Q: What chemical problem does this site pose?

A: The target, a bacterial protein with a polymerase beta nucleotidyltransferase domain, presents a helix and a neighbouring strand where exposed hydrophobic side chains lie among lysines and acids. A binder has to cover the greasy surface without burying those charges unpaired.

Q: The target sequence is: MILITKELPDEFKDDIIEAIKILNNAGCKEVYIFGSLVRGNYNEFSDIDIAVRGLSKKIFFEIGGKLLMNLKHKFDLVELEEGNSFSEFIEENEVFIRVA

The starting binder, a nanobody, is: QVQLVESGGGLVQAGDSLTLSCAASGRTFSTYSMGWFRQHPGKEREFVASIEPGDNSTYYADSVKGRFTISRDDVKNMVYLQMNSLKPEDTAVYYCAAFGGGFLTQSPSSQFYWGQGTQVTVSS

Structure prediction before any mutation:
């Protein structure tokens, strides 16, 4: 929960903390931020790009709904799967900040 | 413009069945996870059921498992919720939802879409 506050934009931190709470309660093993918030090319309308490991497919839709109802900013939620070419492309081409 | 429109809600008796429909327009949702949430008076929305794109894997909240069945018709851009053995505690506004792009390569389209809701009332 606390790993995140030093390198991420202040205006998104309340939402990131809320997302971490929801994802931790759902049993996620790892939570990351990537995309424009990490690269520094964001504005007030930017999405929060969230990557996770260990989120069960059984509850993915439910957890997405909780995030939507509780976050003020738009977001993306990506499950990082081994053997998935999109996940591997993102891991190879994005800078991640681990937040939980 | 993207819309999700629910229909099929109404007033029924405990033990009755009801089918909710969700018509999607403005884009094809065949690559989206689709599902239903419901909201009881004074409470936050809760998950009911979801169906994944591709293999059509389905998932249900424990409170509806065995009684509700979700299905999709990607050609018609429709999602259905068959509700059997309805109970008074199923009384809620039911919302169709779509979530796409979260596991995919898409850049800006990874958002949830919600419908406006349809009321289901189950009297004892």
């Amino acid at each position: 929960m606390i790993l995140i506050t030093k390198e991420l934009p202040d205006e998104f931190k309340d939402d990131i903390i809320e997302a971490i709470k929801i994802l931790n309660n759902a049993g996620c093993k790892e939570v990351y931020i990537f995309g424009s918030l990490v690269r520094g090319n964001y504005n007030e309308f930017s999405d929060i790009d969230i990557a996770v490991r260990g989120l069960s497919k059984k509850i993915f839709f439910e957890i997405g709904g909780k995030l939507l109802m509780n976050l003020k900013h738009k977001f993306d939620l990506v499950e990082l799967e081994e053997g998935n070419s999109f996940s591997e492309f993102i891991e190879e081409n994005e800078v991640f900040i681990r937040v939980a | 413009q993207v819309q999700l429109v629910e229909s099929g809600g109404g007033l029924v008796q405990a033990g009755d069945s009801l089918t909710l429909s969700c018509a999607a327009s403005g884009r094809t949702f065949s690559t989206y996870s689709m599902g239903w949430f419901r909201q009881h008076p004074g409470k936050e929305r809760e998950f009911v059921a979801s169906i994944e794109p591709g293999d059509n894997s389905t998932y249900y909240a424990d409170s509806v498992k065995g009684r509700f069945t979700i299905s999709r018709d990607d050609v018609k851009n429709m999602v259905y919720l068959q509700m059997n053995s309805l109970k008074p505690e199923d009384t809620a506004v039911y919302y169709c939802a779509a979530f796409g792009g979260g596991f995919l390569t898409q850049s800006p389209s990874s958002q949830f879409y919600w419908g406006q809701g349809t009321q289901v009332t189950v009297s004892s």

How do they meet?

A: Every structure here is a prediction, and the verdicts on binding are computed from those structures, not measured. Numbering runs sequentially along each chain, without an antibody scheme. Binder framework residues Phe37, Arg45, Phe47 and Trp114 lie against the target helix running from Phe60 to Met69. CDR2 meets target Lys57 and Lys58, while CDR3 spans the helix and the strand beside it.

Q: Binder Tyr59, in CDR2, rests against target Lys57 and Lys58. What does Y59D do?

A: It is predicted to impair binding severely, and the mutant has no reliable docked position. An acid beside lysines looks attractive, but short aspartate probably cannot replace a ring lying along their hydrocarbon stems.

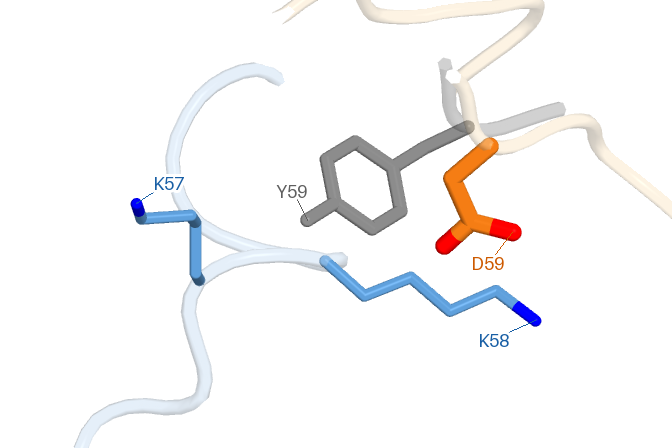
Y59D beside target Lys57 and Lys58, with the old side chain gray, the new one orange and target residues blue. The close-ups each come from a single predicted structure, whose polar contacts are dashed; the text follows the consensus of the predictions, so the two can differ.

Q: What about Y59V with F112R? Tyr59 lies on those lysines, and CDR3's Phe112 covers target Phe61, Gly64, Gly65 and Leu68.

A: Computed binding goes down sharply, with no dependable pose. Valine shrinks the surface offered to the lysines and arginine brings charge to a nonpolar patch, so either could be responsible.

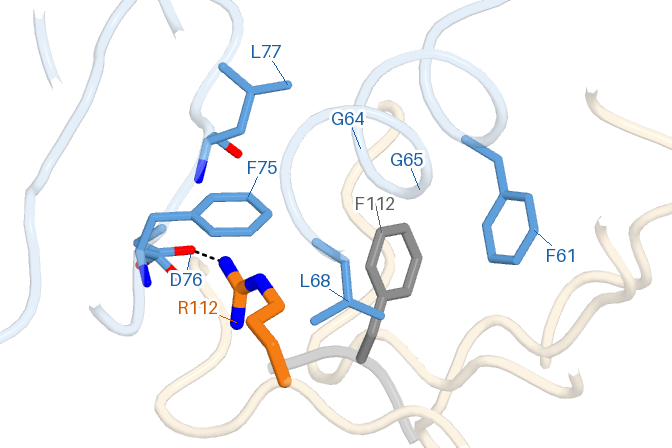
F112R near target Phe61, Gly64, Gly65 and Leu68.

Q: Gln111 in CDR3 leans on target Lys74. How does Q111Y fare?

A: This mutant is far less likely to bind, by the model, and cannot be placed with confidence. The lone lysine contact does not explain so large an effect.

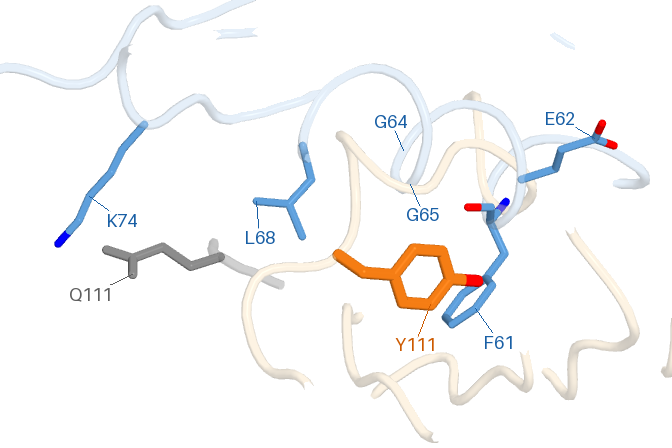
Q111Y, overlaid on the earlier pose, with target Lys74 and Leu68.

Q: And F112I alone, replacing the ring on target Phe61, Gly64, Gly65 and Leu68?

A: A large drop in binding is predicted, and no convincing complex forms. Glycines leave a flat stretch on a helix, which a ring probably covers better than beta-branched isoleucine does.

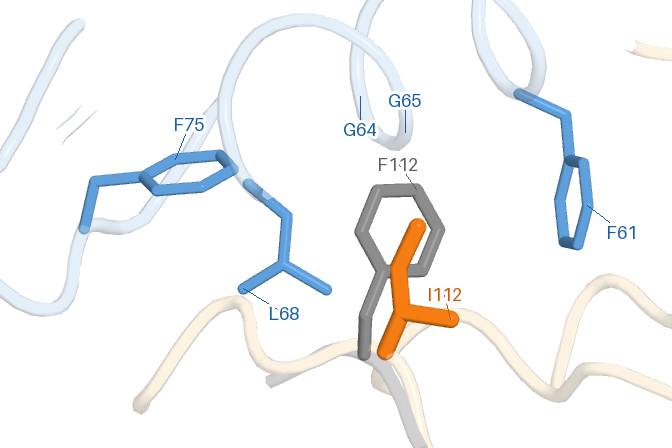
F112I against target Phe61, Gly64, Gly65 and Leu68.

Q: What if Y59L puts leucine where the tyrosine meets target Lys57 and Lys58?

A: Computed binding falls steeply, and the docking is uncertain. Neither an acid nor an aliphatic group substitutes here, suggesting that the lysines favor tyrosine's aromatic face or its hydroxyl. The starting sequence remains the best design so far.

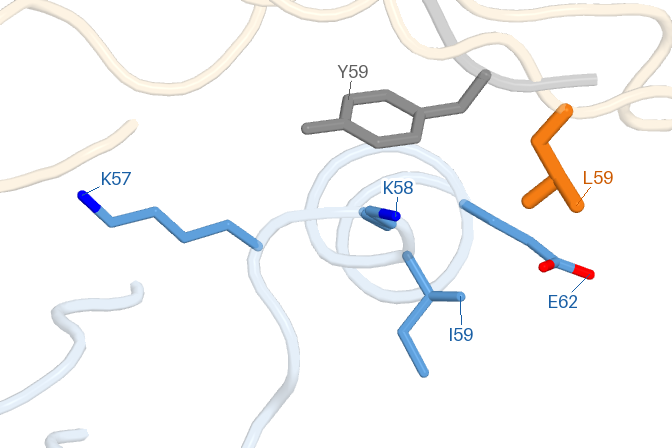
Y59L near target Lys57, Lys58 and Glu62.

Q: In CDR3, Phe103 sits on target Val78 and Ser109 has no steady partner. What comes of F103Y with S109G?

A: The pair is predicted to improve binding, and both changes carry forward. Tyr103 only grazes target Phe86, and Gly109 brushes Asp47. Such light contacts do not explain the gain, though a hydroxyl or a more flexible backbone might help the loop settle.

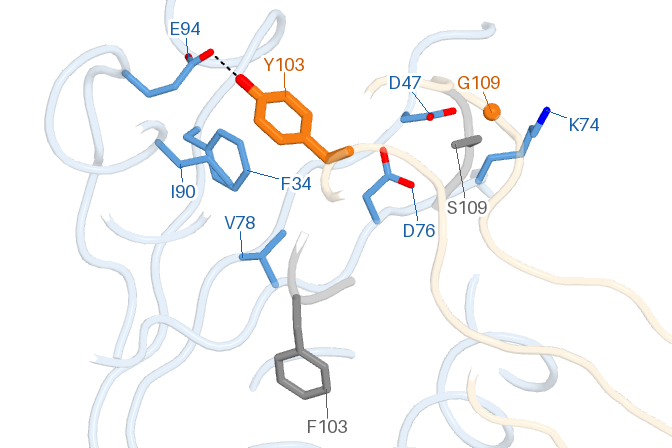
F103Y and S109G with target Asp47, Asp76, Val78 and Glu94.

Q: Binder Phe99 now contacts target Phe60, Phe61 and Gly64, while Leu104 just reaches Phe86. What about F99V with L104F?

A: Together they are predicted to diminish binding. The pose shifts: Val99 loses Gly64, and Phe104 settles on target Phe60, Gly64 and Phe75, with a backbone hydrogen bond to Leu77. Binder Gly102 and Tyr103 also gain contacts, but Arg45 leaves target Met69 and Phe112 leaves Gly64 and Leu68. The loss along the helix may outweigh the gains.

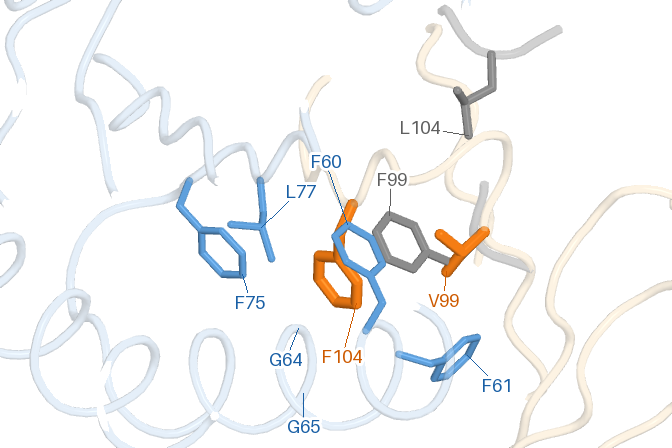
F99V and L104F among target Phe60, Phe61, Gly64, Phe75 and Leu77.

Q: Gly102 in CDR3 makes no lasting target contact. Does G102S matter?

A: Computed binding stays about level, and the change is not kept. Binder Tyr103 rests more fully on target Phe86, but the serine finds no partner, which probably leaves it little to contribute.

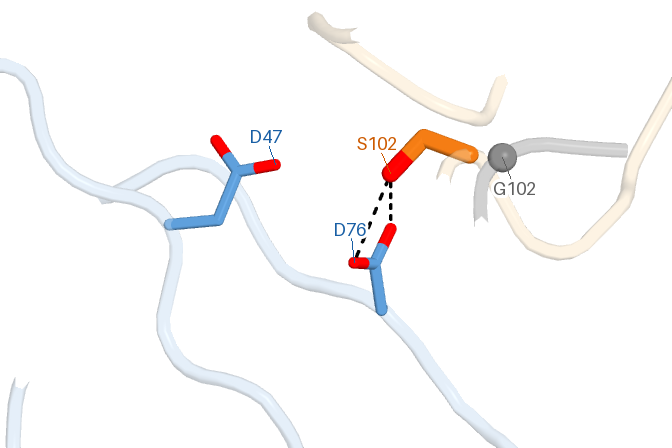
G102S with target Asp47 and Asp76.

Q: Its neighbour Gly101 also lacks a steady contact. What does G101R do?

A: The mutant is more likely to bind, by the model, and becomes the best design so far. Arg101 lies on target Phe60 and forms a salt bridge with Glu79, while binder Tyr103 settles on Phe86. Arginine seems suited to this boundary, with a stem for the ring and a charged tip for the acid.

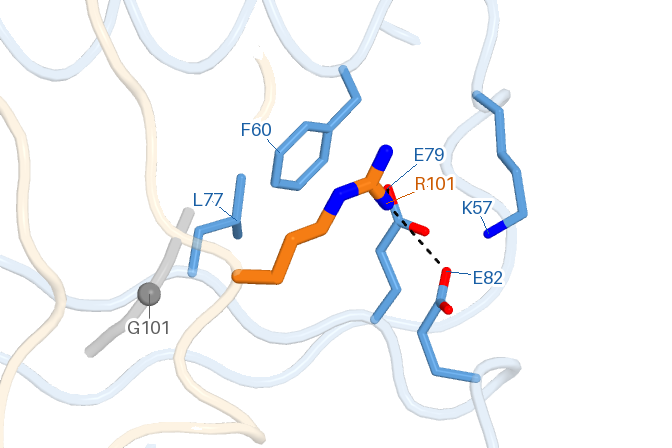
G101R near target Phe60, Leu77 and Glu79.

Q: Binder Phe112 now touches target Gly64, Leu68 and Phe75. What happens with F112Y?

A: Predicted binding is essentially unchanged, so phenylalanine stays. Tyr112 keeps Leu68 and Phe75 but not Gly64, and binder Gly109 loses a backbone hydrogen bond to target Asp47. Retaining the ring appears to be enough.

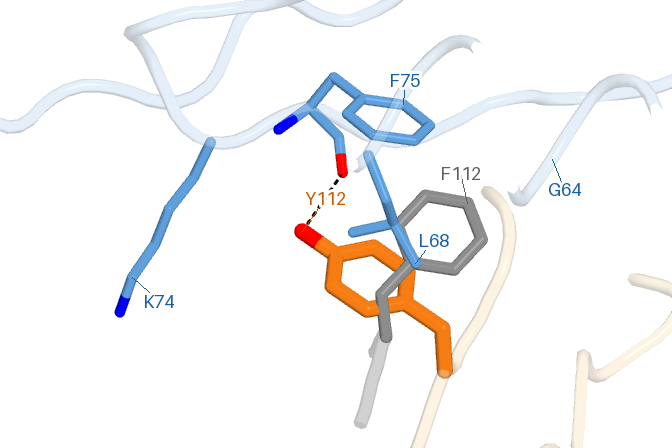
F112Y beside target Gly64, Leu68 and Phe75.

Q: Binder Ser110 shares a backbone hydrogen bond with target Phe75, and Phe112 covers Gly64, Leu68 and Phe75. How about S110R with F112I?

A: The combination is predicted to impair binding greatly, leaving no trustworthy pose. Isoleucine alone had a similar effect in the starting design, so this says little about the arginine.

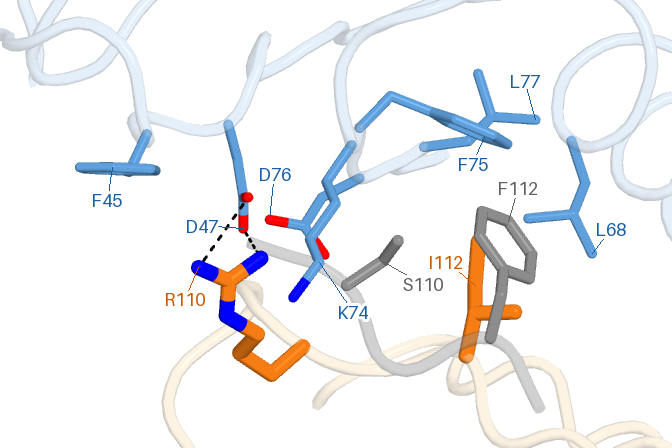
S110R and F112I around target Leu68, Phe75 and Asp76.

Q: CDR2's Ser50 touches target Phe61, and Arg101 engages Phe60 and Glu79. What follows from S50G with R101L?

A: Computed binding plunges, and no clear docking emerges. Leucine cannot form the salt bridge, and glycine may leave a gap beside Phe61, but their effects cannot be separated.

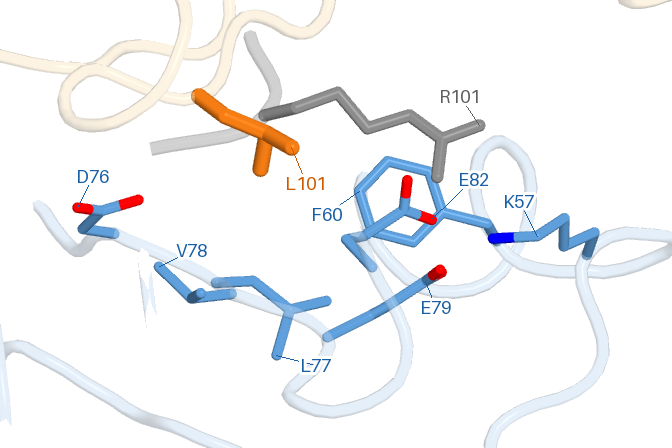
R101L, overlaid on the earlier pose, with target Phe60 and Glu79.

Q: With Arg101 present, binder Gly102 skims target Leu77 and Val78. What does G102S do in this setting?

A: Here it is predicted to boost binding, and it joins the best design so far. The pose shifts, with Ser102 against target Val78 and hydrogen bonded to the Glu79 backbone. Binder Ser33 gains target Phe60, Phe99 gains Gly65, and Asp55 forms a salt bridge with Lys57, although Tyr103 leaves Phe86 and Gly109 loses its bond to Asp47. Arg101 probably holds the loop close enough for the serine to reach the strand.

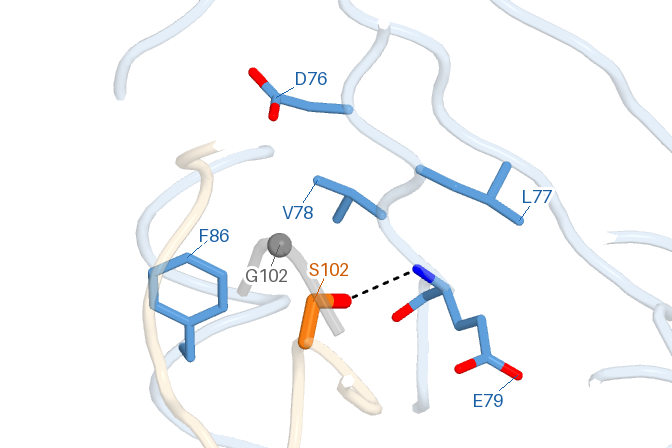
G102S alongside target Leu77, Val78 and Glu79.

Q: In this pose, binder Phe112 nestles among target Leu68, Phe75 and Leu77. What about F112L?

A: That mutant is less likely to bind, by the model. Leu112 retains Leu68 and Phe75 but misses Leu77. As with isoleucine, a smaller aliphatic group seems to fill this space less well than a ring.

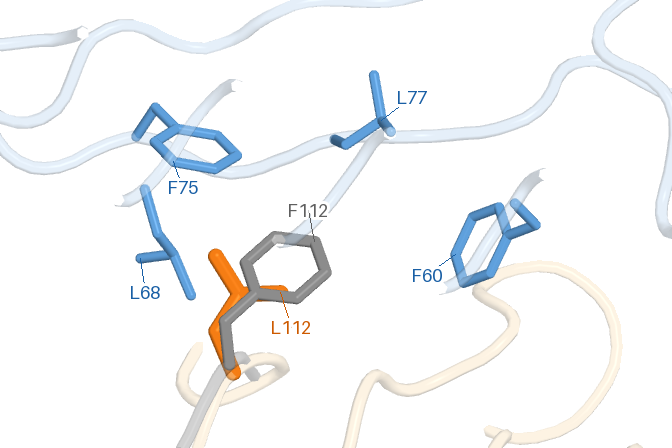
F112L among target Leu68, Phe75 and Leu77.

Q: CDR1's Ser33 touches target Phe60 and Phe61. Binder Tyr103 lies on Glu79 and Glu81, with a backbone hydrogen bond to Asn84. How do S33G and Y103W fare together?

A: They are predicted to diminish binding greatly. Gly33 hardly reaches Phe61, and Trp103 trades the polar partners for target Phe86. Binder Phe99 moves from Gly64 and Gly65 to Leu77, Phe112 gains Phe61 and Gly65, and the Asp55 salt bridge disappears. Either the missing serine or the bulkier ring could unsettle the fit.

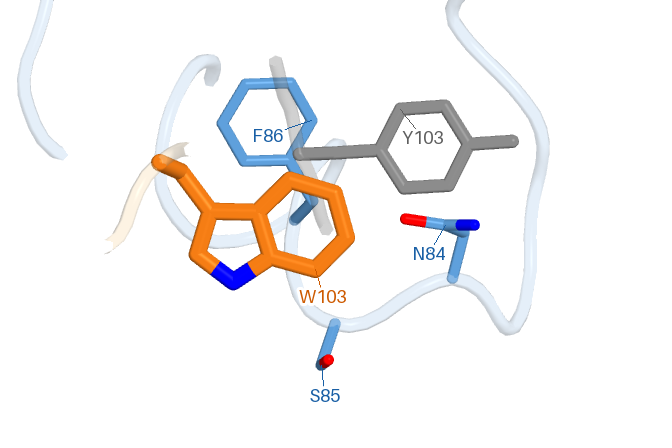
Y103W near target Asn84, Ser85 and Phe86.

Q: Gln106 in CDR3 rests on target Phe86. What does Q106L do?

A: Computed binding hardly moves, and glutamine is retained. Leucine touches the same ring, so either side chain apparently supplies enough surface.

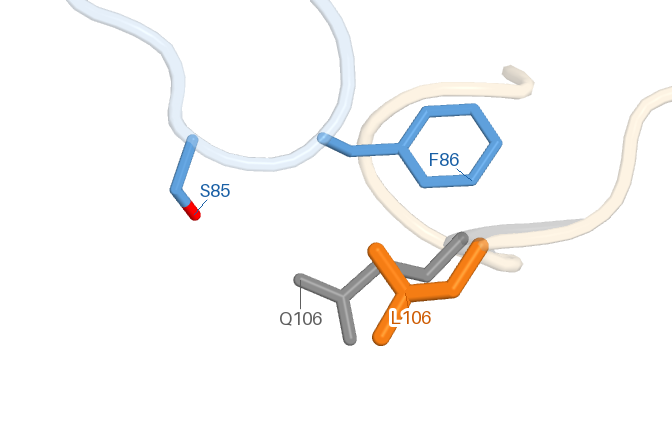
Q106L next to target Ser85 and Phe86.

Q: Binder Gly109 lightly brushes target Asp76. What if G109S restores the original residue?

A: The mutant is about as likely to bind, by the model, and glycine stays. Serine makes the same faint contact. This hints that F103Y drove the earlier paired gain, although the pose has since changed.

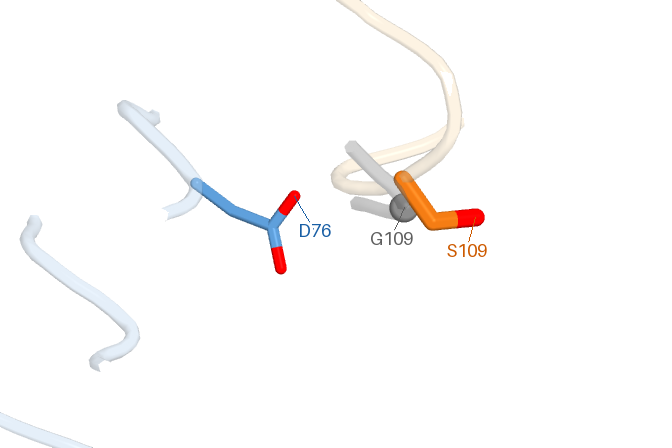
G109S beside target Asp76.

Q: Binder Arg101 lies on target Phe60 and pairs with Glu79. What is the effect of R101E?

A: Computed binding goes down a long way. The binder shifts, putting Glu101 on target Phe86 and Tyr103 against Phe34, Ile90 and Glu94. Binder Ser33, Asp55 and Ser102 lose their links to Phe60, Lys57 and Glu79, respectively. Repulsion from Glu79 plausibly displaces the loop.

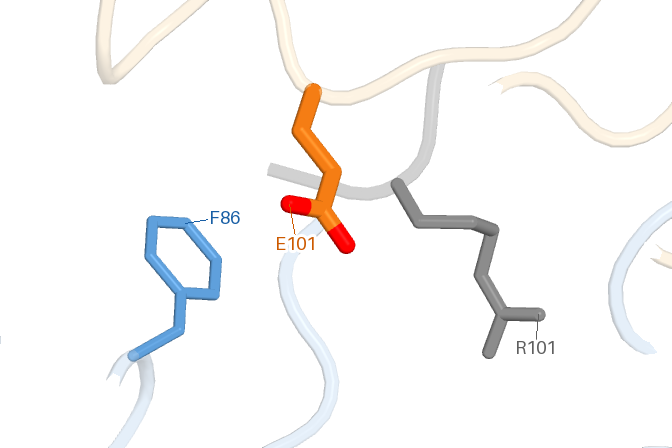
R101E with target Phe86.

Q: And R101S, swapping that same partner of target Phe60 and Glu79 for a small neutral residue?

A: It is predicted to impair binding, though less than glutamate does. Ser101 has no steady contact, and the pose shifts. Binder Phe99, Tyr103 and Gln111 pick up strand contacts, but Ser33 loses target Phe60, Asp55 loses Lys57 and Phe99 loses Gly65. Serine presumably avoids repulsion yet supplies neither arginine's reach nor its charge.

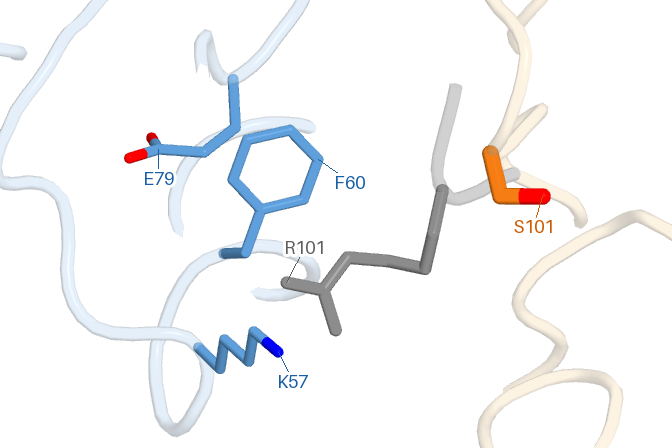
R101S near target Lys57, Phe60 and Glu79.

Q: Which design comes out best overall?

A: The one carrying G101R, G102S, F103Y and S109G. It is far more likely to bind than the start, by the model, although confidence in its interface is only moderate.

Its sequence is: QVQLVESGGGLVQAGDSLTLSCAASGRTFSTYSMGWFRQHPGKEREFVASIEPGDNSTYYADSVKGRFTISRDDVKNMVYLQMNSLKPEDTAVYYCAAFGRSYLTQSPGSQFYWGQGTQVTVSS

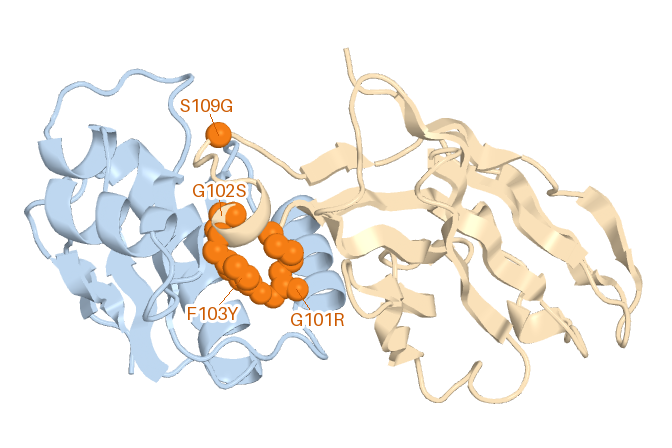
The final complex, with the target pale blue, the binder pale orange and side chains that differ from the start as orange spheres.

Q: What does this target want from a binder?

A: The predictions favor aromatic cover for its hydrophobic face. Binder Phe37, Phe47, Phe99 and Trp114 line the helix, though none is varied alone. Position 112 favors phenylalanine or tyrosine near target Leu68 and Phe75, and position 59 favors tyrosine against Lys57 and Lys58.

At the polar edge, they favor Arg101 spanning target Phe60 and Glu79, then Ser102 bonding to the strand backbone once that arginine is present, with Tyr103 beside Glu79, Glu81 and Asn84. Binder positions 106 and 109 tolerate the alternatives tried.

They disfavor aliphatic replacements at 59 or 112, an acid at 59 or 101, a short side chain at 101 and tyrosine at 111. Glycine at 33 or 50, valine at 99, tryptophan at 103, phenylalanine at 104 and arginine at 110 or 112 warrant caution, but appear only in paired changes.